# Changing a minibinder against a bacterial Cys-tRNA deacylase

A tyrosine sits between a glycine and a valine in a loop of our target, the bacterial Cys-tRNA(Pro)/Cys-tRNA(Cys) deacylase. A 71-residue minibinder is modelled against this loop and its surroundings. All structures and binding effects here are computed, not measured.

Target sequence: MTPAIRLLASRGIAHDVMRYEATPSDDEYGVAAARALGLPPDRVFKTLVATTDRGDYVVGLVPVDTRLDLKKLAPAVGAKKASMAEPSAVSRVTGYVLGGVSPLGQKKRLATIIDASARDLTRMHISGGRRGLEIALAPADLVALTDARFNEIALRD

Starting design: DEILKKYFYFDGKGWGISDDPELQDKIQDALFEPEEGEKEIIKYLKKKGLKEKDIKKIMKYVKKIIKEIKQ

Folding the sequences together gives this model.
Amino acid sequence: MTPAIRLLASRGIAHDVMRYEATPSDDEYGVAAARALGLPPDRVFKTLVATTDRGDYVVGLVPVDTRLDLKKLAPAVGAKKASMAEPSAVSRVTGYVLGGVSPLGQKKRLATIIDASARDLTRMHISGGRRGLEIALAPADLVALTDARFNEIALRD
Amino acid sequence: DEILKKYFYFDGKGWGISDDPELQDKIQDALFEPEEGEKEIIKYLKKKGLKEKDIKKIMKYVKKIIKEIKQ
């Protein structure tokens, strides 16, 4: 049982756990999950970690078929600049191994921004804390659990 | 040491696991359930044909990475 699922169960939050076969592929993290589960990519969110010019770590959730817009992320957390965190740092600050990073049950409380596209969804999909494991839940519940805010942080080119 | 370079890399900030999704998943499991997870990693490495000497080397680094993630 991952920290993410343990948190949801302990808080009595409505959610679904979905499993898929995680095979080696050229697909980006999260795209393989959407394809395997037959989900629209704009309903599945990947969890990415950035660092700011202040040395803070921040979490961004964006649709799996987009990239994190670091220019929009930085001001959303009151920073001047942001860049992608190094892989070893991601694991150290979140308590998850890469490929299985969830916004839920992280080792440290990190500032979390959810792309605005999630705001009006009834249900969104995120990592369950292990590759091959996804969680579906209401965006409002994710916000309540993480103290997250919504901002336009996805880059859709 | 060639066997270690196959499974680990240094990214300037720390040691990470190479792009081996199966090993990444098993280390993630060992992070949450150490005893059973480590047994599964050893089983995986044996299935890859590795000798006991090399498995011991790799497991020292696995434990180091897990310790760093937990701290």

Each trial alters the current lead, the best design so far. Target residues are marked as such, and all others are the binder's.

1. Q: Loop residue D11 hydrogen-bonds to target S88, close to the like-charged target E86. Before I order D11L, does it hurt binding? A: Yes, predicted binding suffers badly. No reliable pose emerges. The hydrogen bonds, which leucine's side chain cannot make, probably outweigh any relief from repulsion.

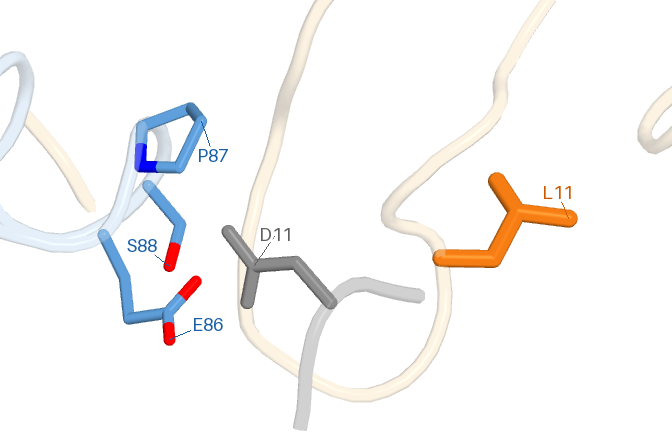
D11L overlaid on the earlier pose near target E86, P87 and S88, with the old side chain gray, the new one orange and target residues blue. The close-ups each come from a single predicted structure, whose polar contacts are dashed; the discussion ignores those that don't recur across predictions.

2. Q: Helical residues L31 and E68 only graze the target, L31 at its G95 and E68 at its R92 and K107. Does L31F+E68I weaken or strengthen the grip? A: It greatly weakens the predicted grip. The binder's placement becomes uncertain, which such faint contacts do not explain.

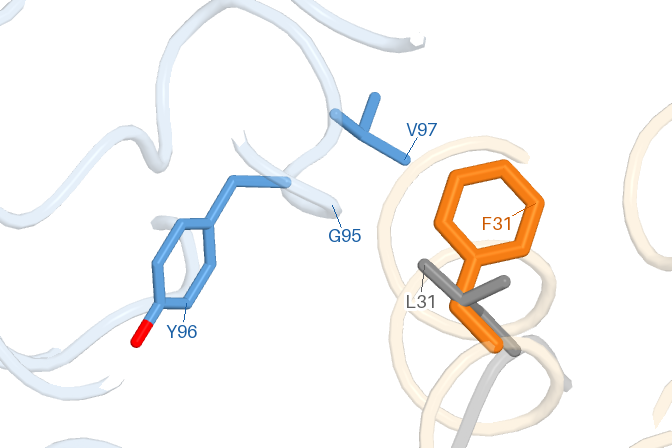
L31F beside target G95, Y96 and V97.

3. Q: G14's backbone bonds to target S88, Q24 touches target V97, Q28 holds target Y96, V97 and G129, and I69 rests on target S91 and G95. Does G14Q+Q24M+Q28A+I69S make the binder stick better? A: No, modelled binding is far worse. There is no dependable pose. Losing Q28's hydrogen bonds and I69's bulk may contribute, but neither is isolated.

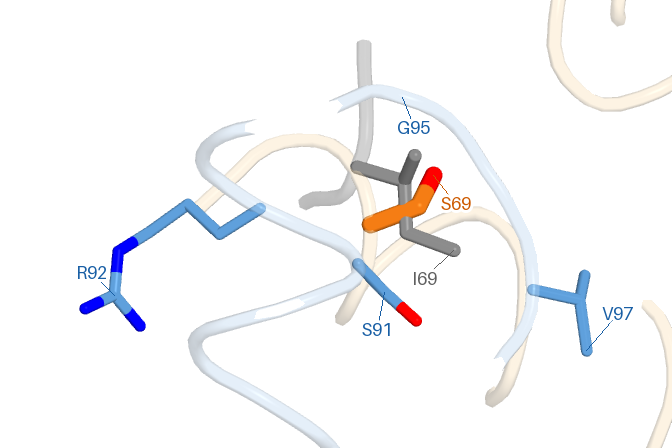
I69S near target S91, R92, G95 and V97.

4. Q: G14 meets target S88, D25 forms a salt bridge with target R131, and F32 lies against target T2, P3 and Y96. Would G14H+D25Y+F32M hurt binding? A: Yes, predicted binding suffers. The complex is too uncertain to read, though the lost charge pair is one plausible cause.

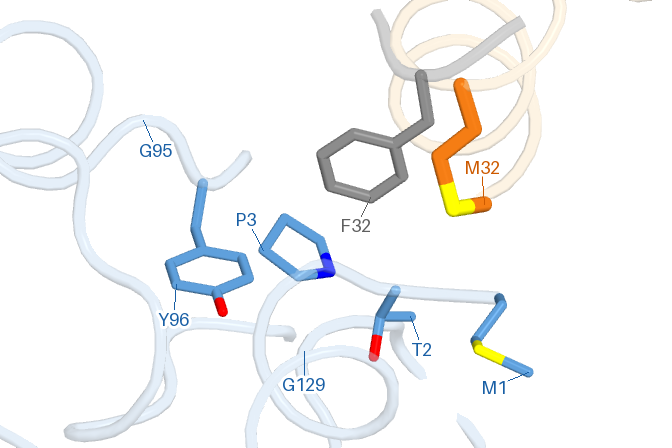
F32M near target T2, P3 and Y96.

5. Q: W15 brushes target S88, P21 skims the target R131 that D25 pairs with, and F32 leans on target Y96. Does W15L+P21W+D25E+F32R loosen or tighten the grip? A: It loosens the computed grip sharply. No convincing arrangement appears. Arginine at 32 may suit this arginine-rich surface poorly, but the other changes could equally be responsible.

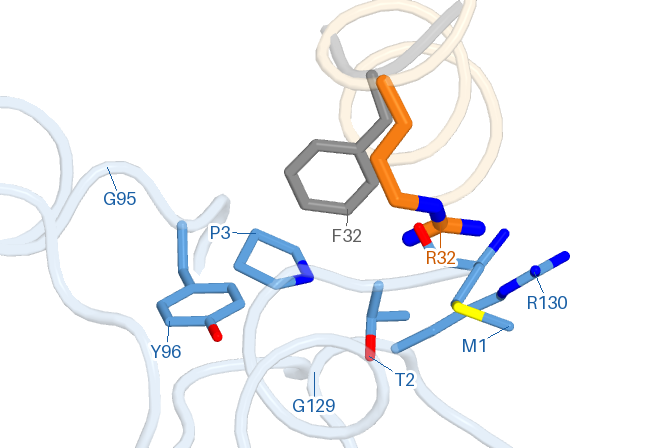
F32R overlaid on the earlier pose near target P3, Y96 and R130.

6. Q: D25 pairs with target R131, Q28 and F32 share target Y96, and I69 covers target S91 and G95. Does D25Y+Q28Y+F32Y+I69V improve binding? A: No, it is predicted to be far worse. The binder finds no clear position. Three tyrosines along its second helix might crowd the interface.

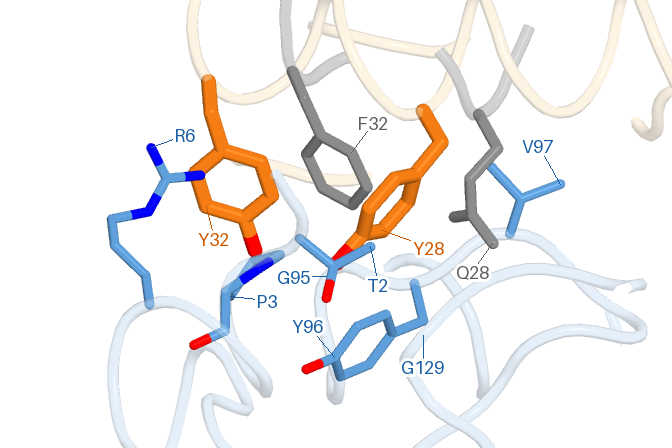
Q28Y+F32Y near target P3, R6, Y96 and V97.

7. Q: F32's ring, on the second helix, touches target T2, P3 and Y96. Before I order F32L alone, does it hurt? A: No, the prediction is essentially neutral, and the starting design remains the current lead. L32 keeps only target T2, and Q28 loses its bond to target G129. The ring appears dispensable.

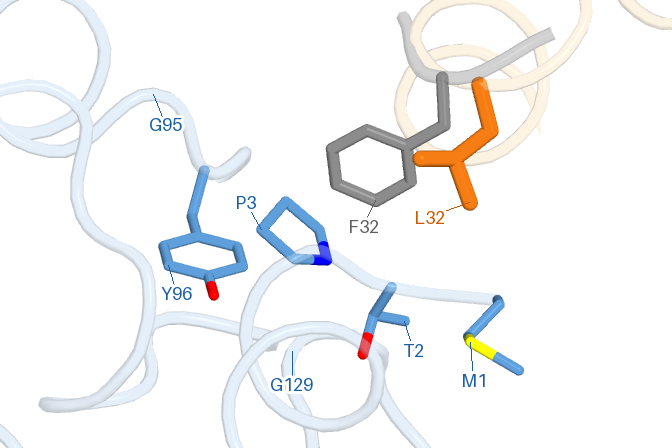
F32L near target T2, P3, Y96 and G129.

8. Q: I69, on the last helix, nestles against target S91 and G95 while its backbone bonds to target K107. Does I69T weaken or strengthen the grip? A: It weakens the modelled grip. The pose becomes unreliable. Threonine is smaller and more polar, so it probably fills this spot less well.

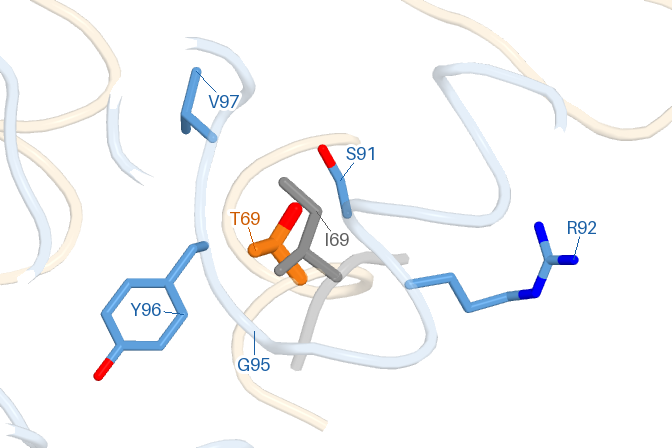
I69T near target S91, G95 and V97.

9. Q: Neither G16, on the second strand, nor I66, on the last helix, keeps hold of the target. Does G16V+I66V make the binder stick better? A: Yes, predicted binding improves, and this becomes the current lead. V16 now rests against target P87 and S88, while V66 makes no lasting contact. The added packing is the likelier reason, though neither change is tried alone.

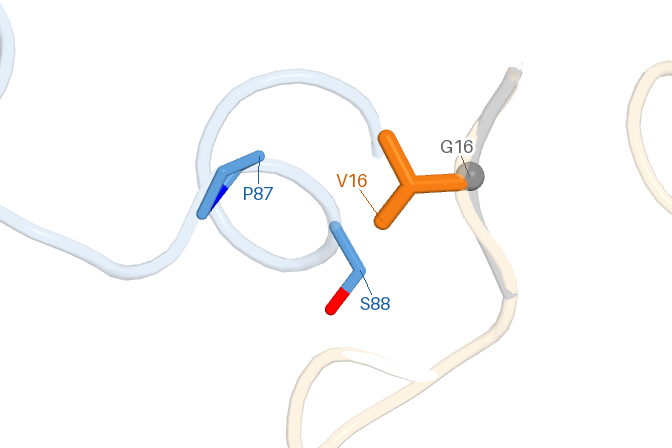
G16V beside target P87 and S88.

10. Q: K13 touches target E86, Q24 meets target V97, D25 pairs with target R131, and E68 grazes target R92 and K107. Would K13N+Q24K+D25N+E68Q hurt binding? A: No, it is predicted to help, and all four changes carry forward. K24 adds a hydrogen bond to the backbone of target L98, despite the positive target R131 nearby. N25 lies along target R130 and R131, bonding to the latter's backbone, while N13 and Q68 make only glancing contact. D19 takes over the salt bridge to target R131, so the gain may come from the reorganized network as a whole.

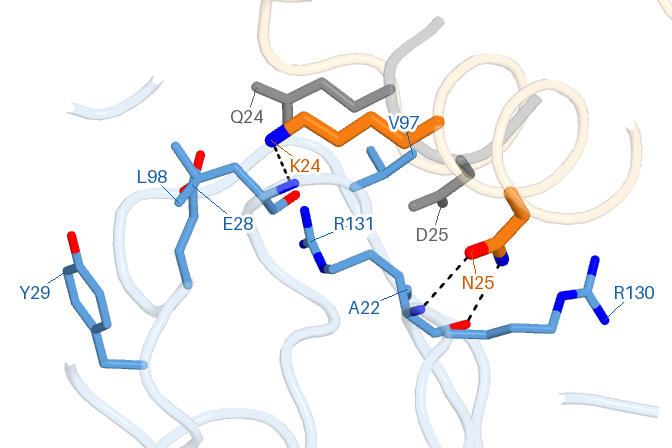
Q24K+D25N near target V97, L98, R130 and R131.

11. Q: N25 holds target R130 and R131, I55 has no steady target partner, and I69 sits on target S91 and G95. Does N25E+I55R+I69V loosen or tighten the grip? A: It loosens the predicted grip greatly. No trustworthy pose remains. Lengthening residue 25 or trimming residue 69 could spoil the fit, and I55R might disturb the binder's fold.

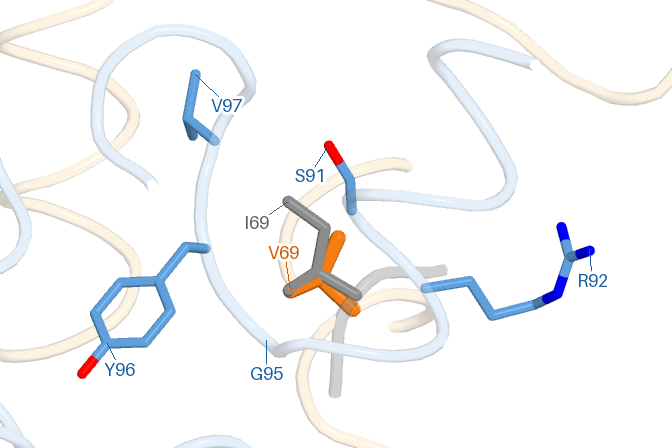
I69V near target S91, G95 and V97.

12. Q: N25 hydrogen-bonds to the backbone of target R131. Does N25A alone make the binder stick better? A: No, computed binding is far worse. A25 touches only target R130, and D19 loses its contacts, including the salt bridge. Extra packing by Q28 and D29 does not compensate. Asparagine seems to help position target R131 for D19.

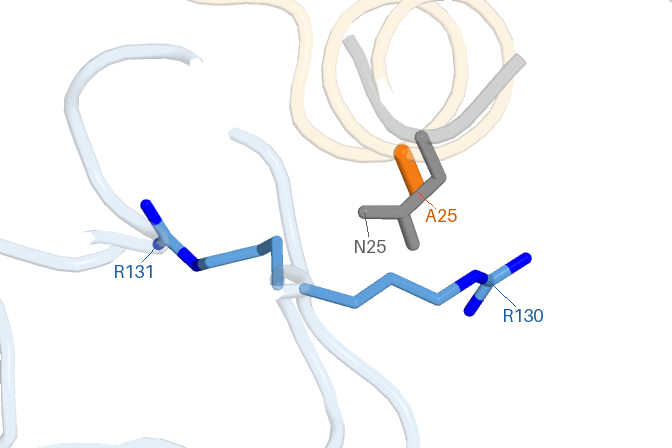
N25A beside target R130 and R131.

13. Q: Y9 skims target P87, Q28 holds target Y96 and V97, I69 covers target S91 and G95, and K70 brushes target K107. Before I order Y9I+Q28R+I69R+K70M, does it hurt? A: Yes, predicted binding suffers severely. The docking is uncertain. Long, charged arginines may fit poorly where Q28 and I69 lie close to the target's loop.

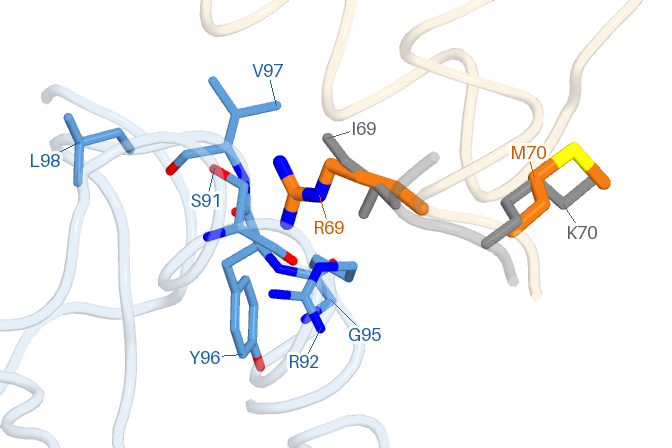
I69R+K70M overlaid on the earlier pose near target S91, R92, G95 and V97.

14. Q: Loop residue D19 touches target P24, bonds to the backbone of target S25 and pairs with target R131. Does D19Q weaken or strengthen the grip? A: It weakens the modelled grip dramatically. Q19 keeps no stable contact, and I17, K24 and F32 lose contacts with target V97, L98 and R6, respectively. The short, negative side chain apparently steadies the wider interface.

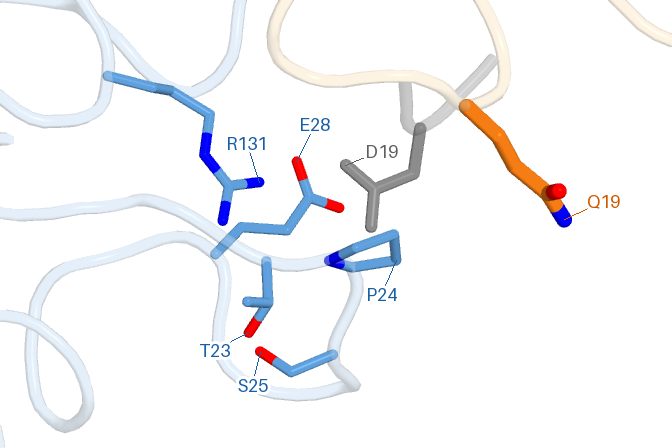
D19Q near target P24, S25 and R131.

15. Q: I27, on the second helix, presses against target V97. Does I27V make the binder stick better? A: Yes, predicted binding improves, and the change joins the current lead. V27 still touches target V97, while I17 no longer does. The smaller side chain may ease crowding, but the contacts offer no clear explanation.

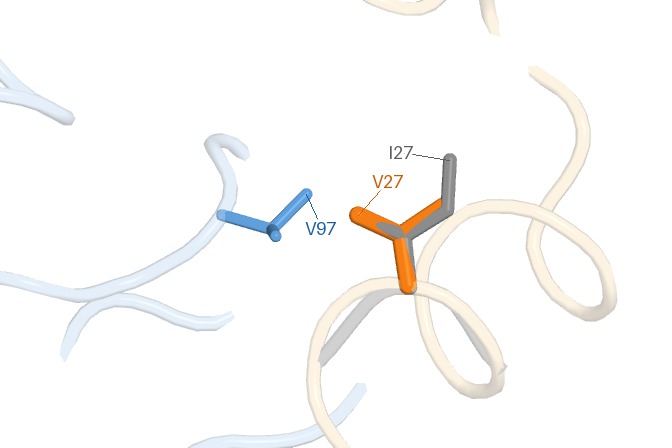
I27V beside target V97.

16. Q: In the current lead, N13 bonds to target S88, K24 meets target V97 and L98, and F32 touches target P3. Would N13K+K24R+F32D hurt binding? A: No, it is predicted to help, and all three changes are kept. K13 returns to target E86, R24 lies across target V97 and L98, and D32 forms a salt bridge with target R6. Both R24 and D19 hydrogen-bond to target Y29, with D19 leaving target P24 and S25. The new charge pair and arginine's reach may both contribute.

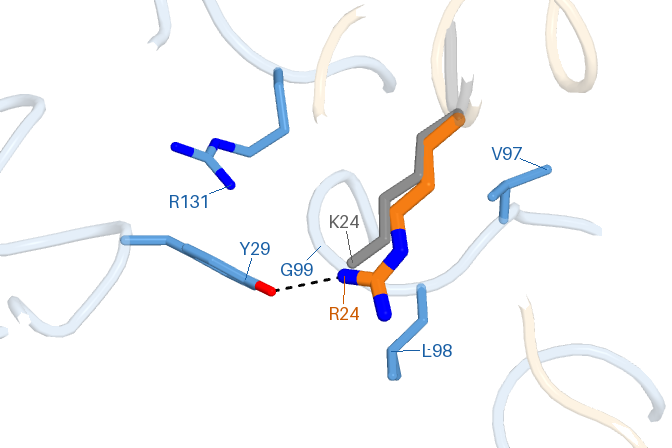
K24R near target Y29, V97, L98 and R131.

The best design overall comes from trial 16. It differs from the start by G16V+Q24R+D25N+I27V+F32D+I66V+E68Q, with far better predicted binding and a confidently modelled interface.

Final design: DEILKKYFYFDGKGWVISDDPELRNKVQDALDEPEEGEKEIIKYLKKKGLKEKDIKKIMKYVKKIVKQIKQ

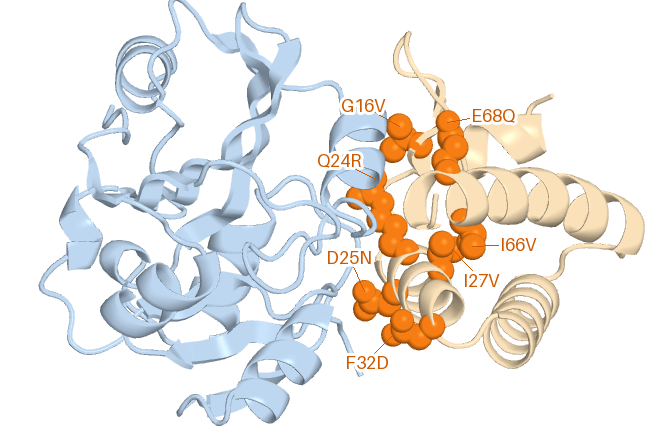
The final complex, with the target pale blue, the binder pale orange and side chains that differ from the start as orange spheres.

So what does this target want? The predictions favor short acidic and polar partners for its arginines. The clearest cases are aspartate at 19 and asparagine at 25, both engaging target R131. D29 pairs with target R130 and D32 with target R6, although neither aspartate is tested alone.

Around target Y96, V97 and L98, the predictions favor valine over isoleucine at 27, with weaker evidence for glutamine at 28 and a long hydrogen-bond donor at 24. Target P87 and S88 suit a hydrogen-bonding aspartate at 11 and probably valine at 16, while target S91 and G95 suit isoleucine at 69.

The predictions argue against swapping D11 for a greasy residue, D19 for a longer neutral one, N25 for alanine or I69 for something smaller and polar. Every combination that replaces G14 or Q28 also fares worse, so treat both cautiously, even though other changes may be to blame.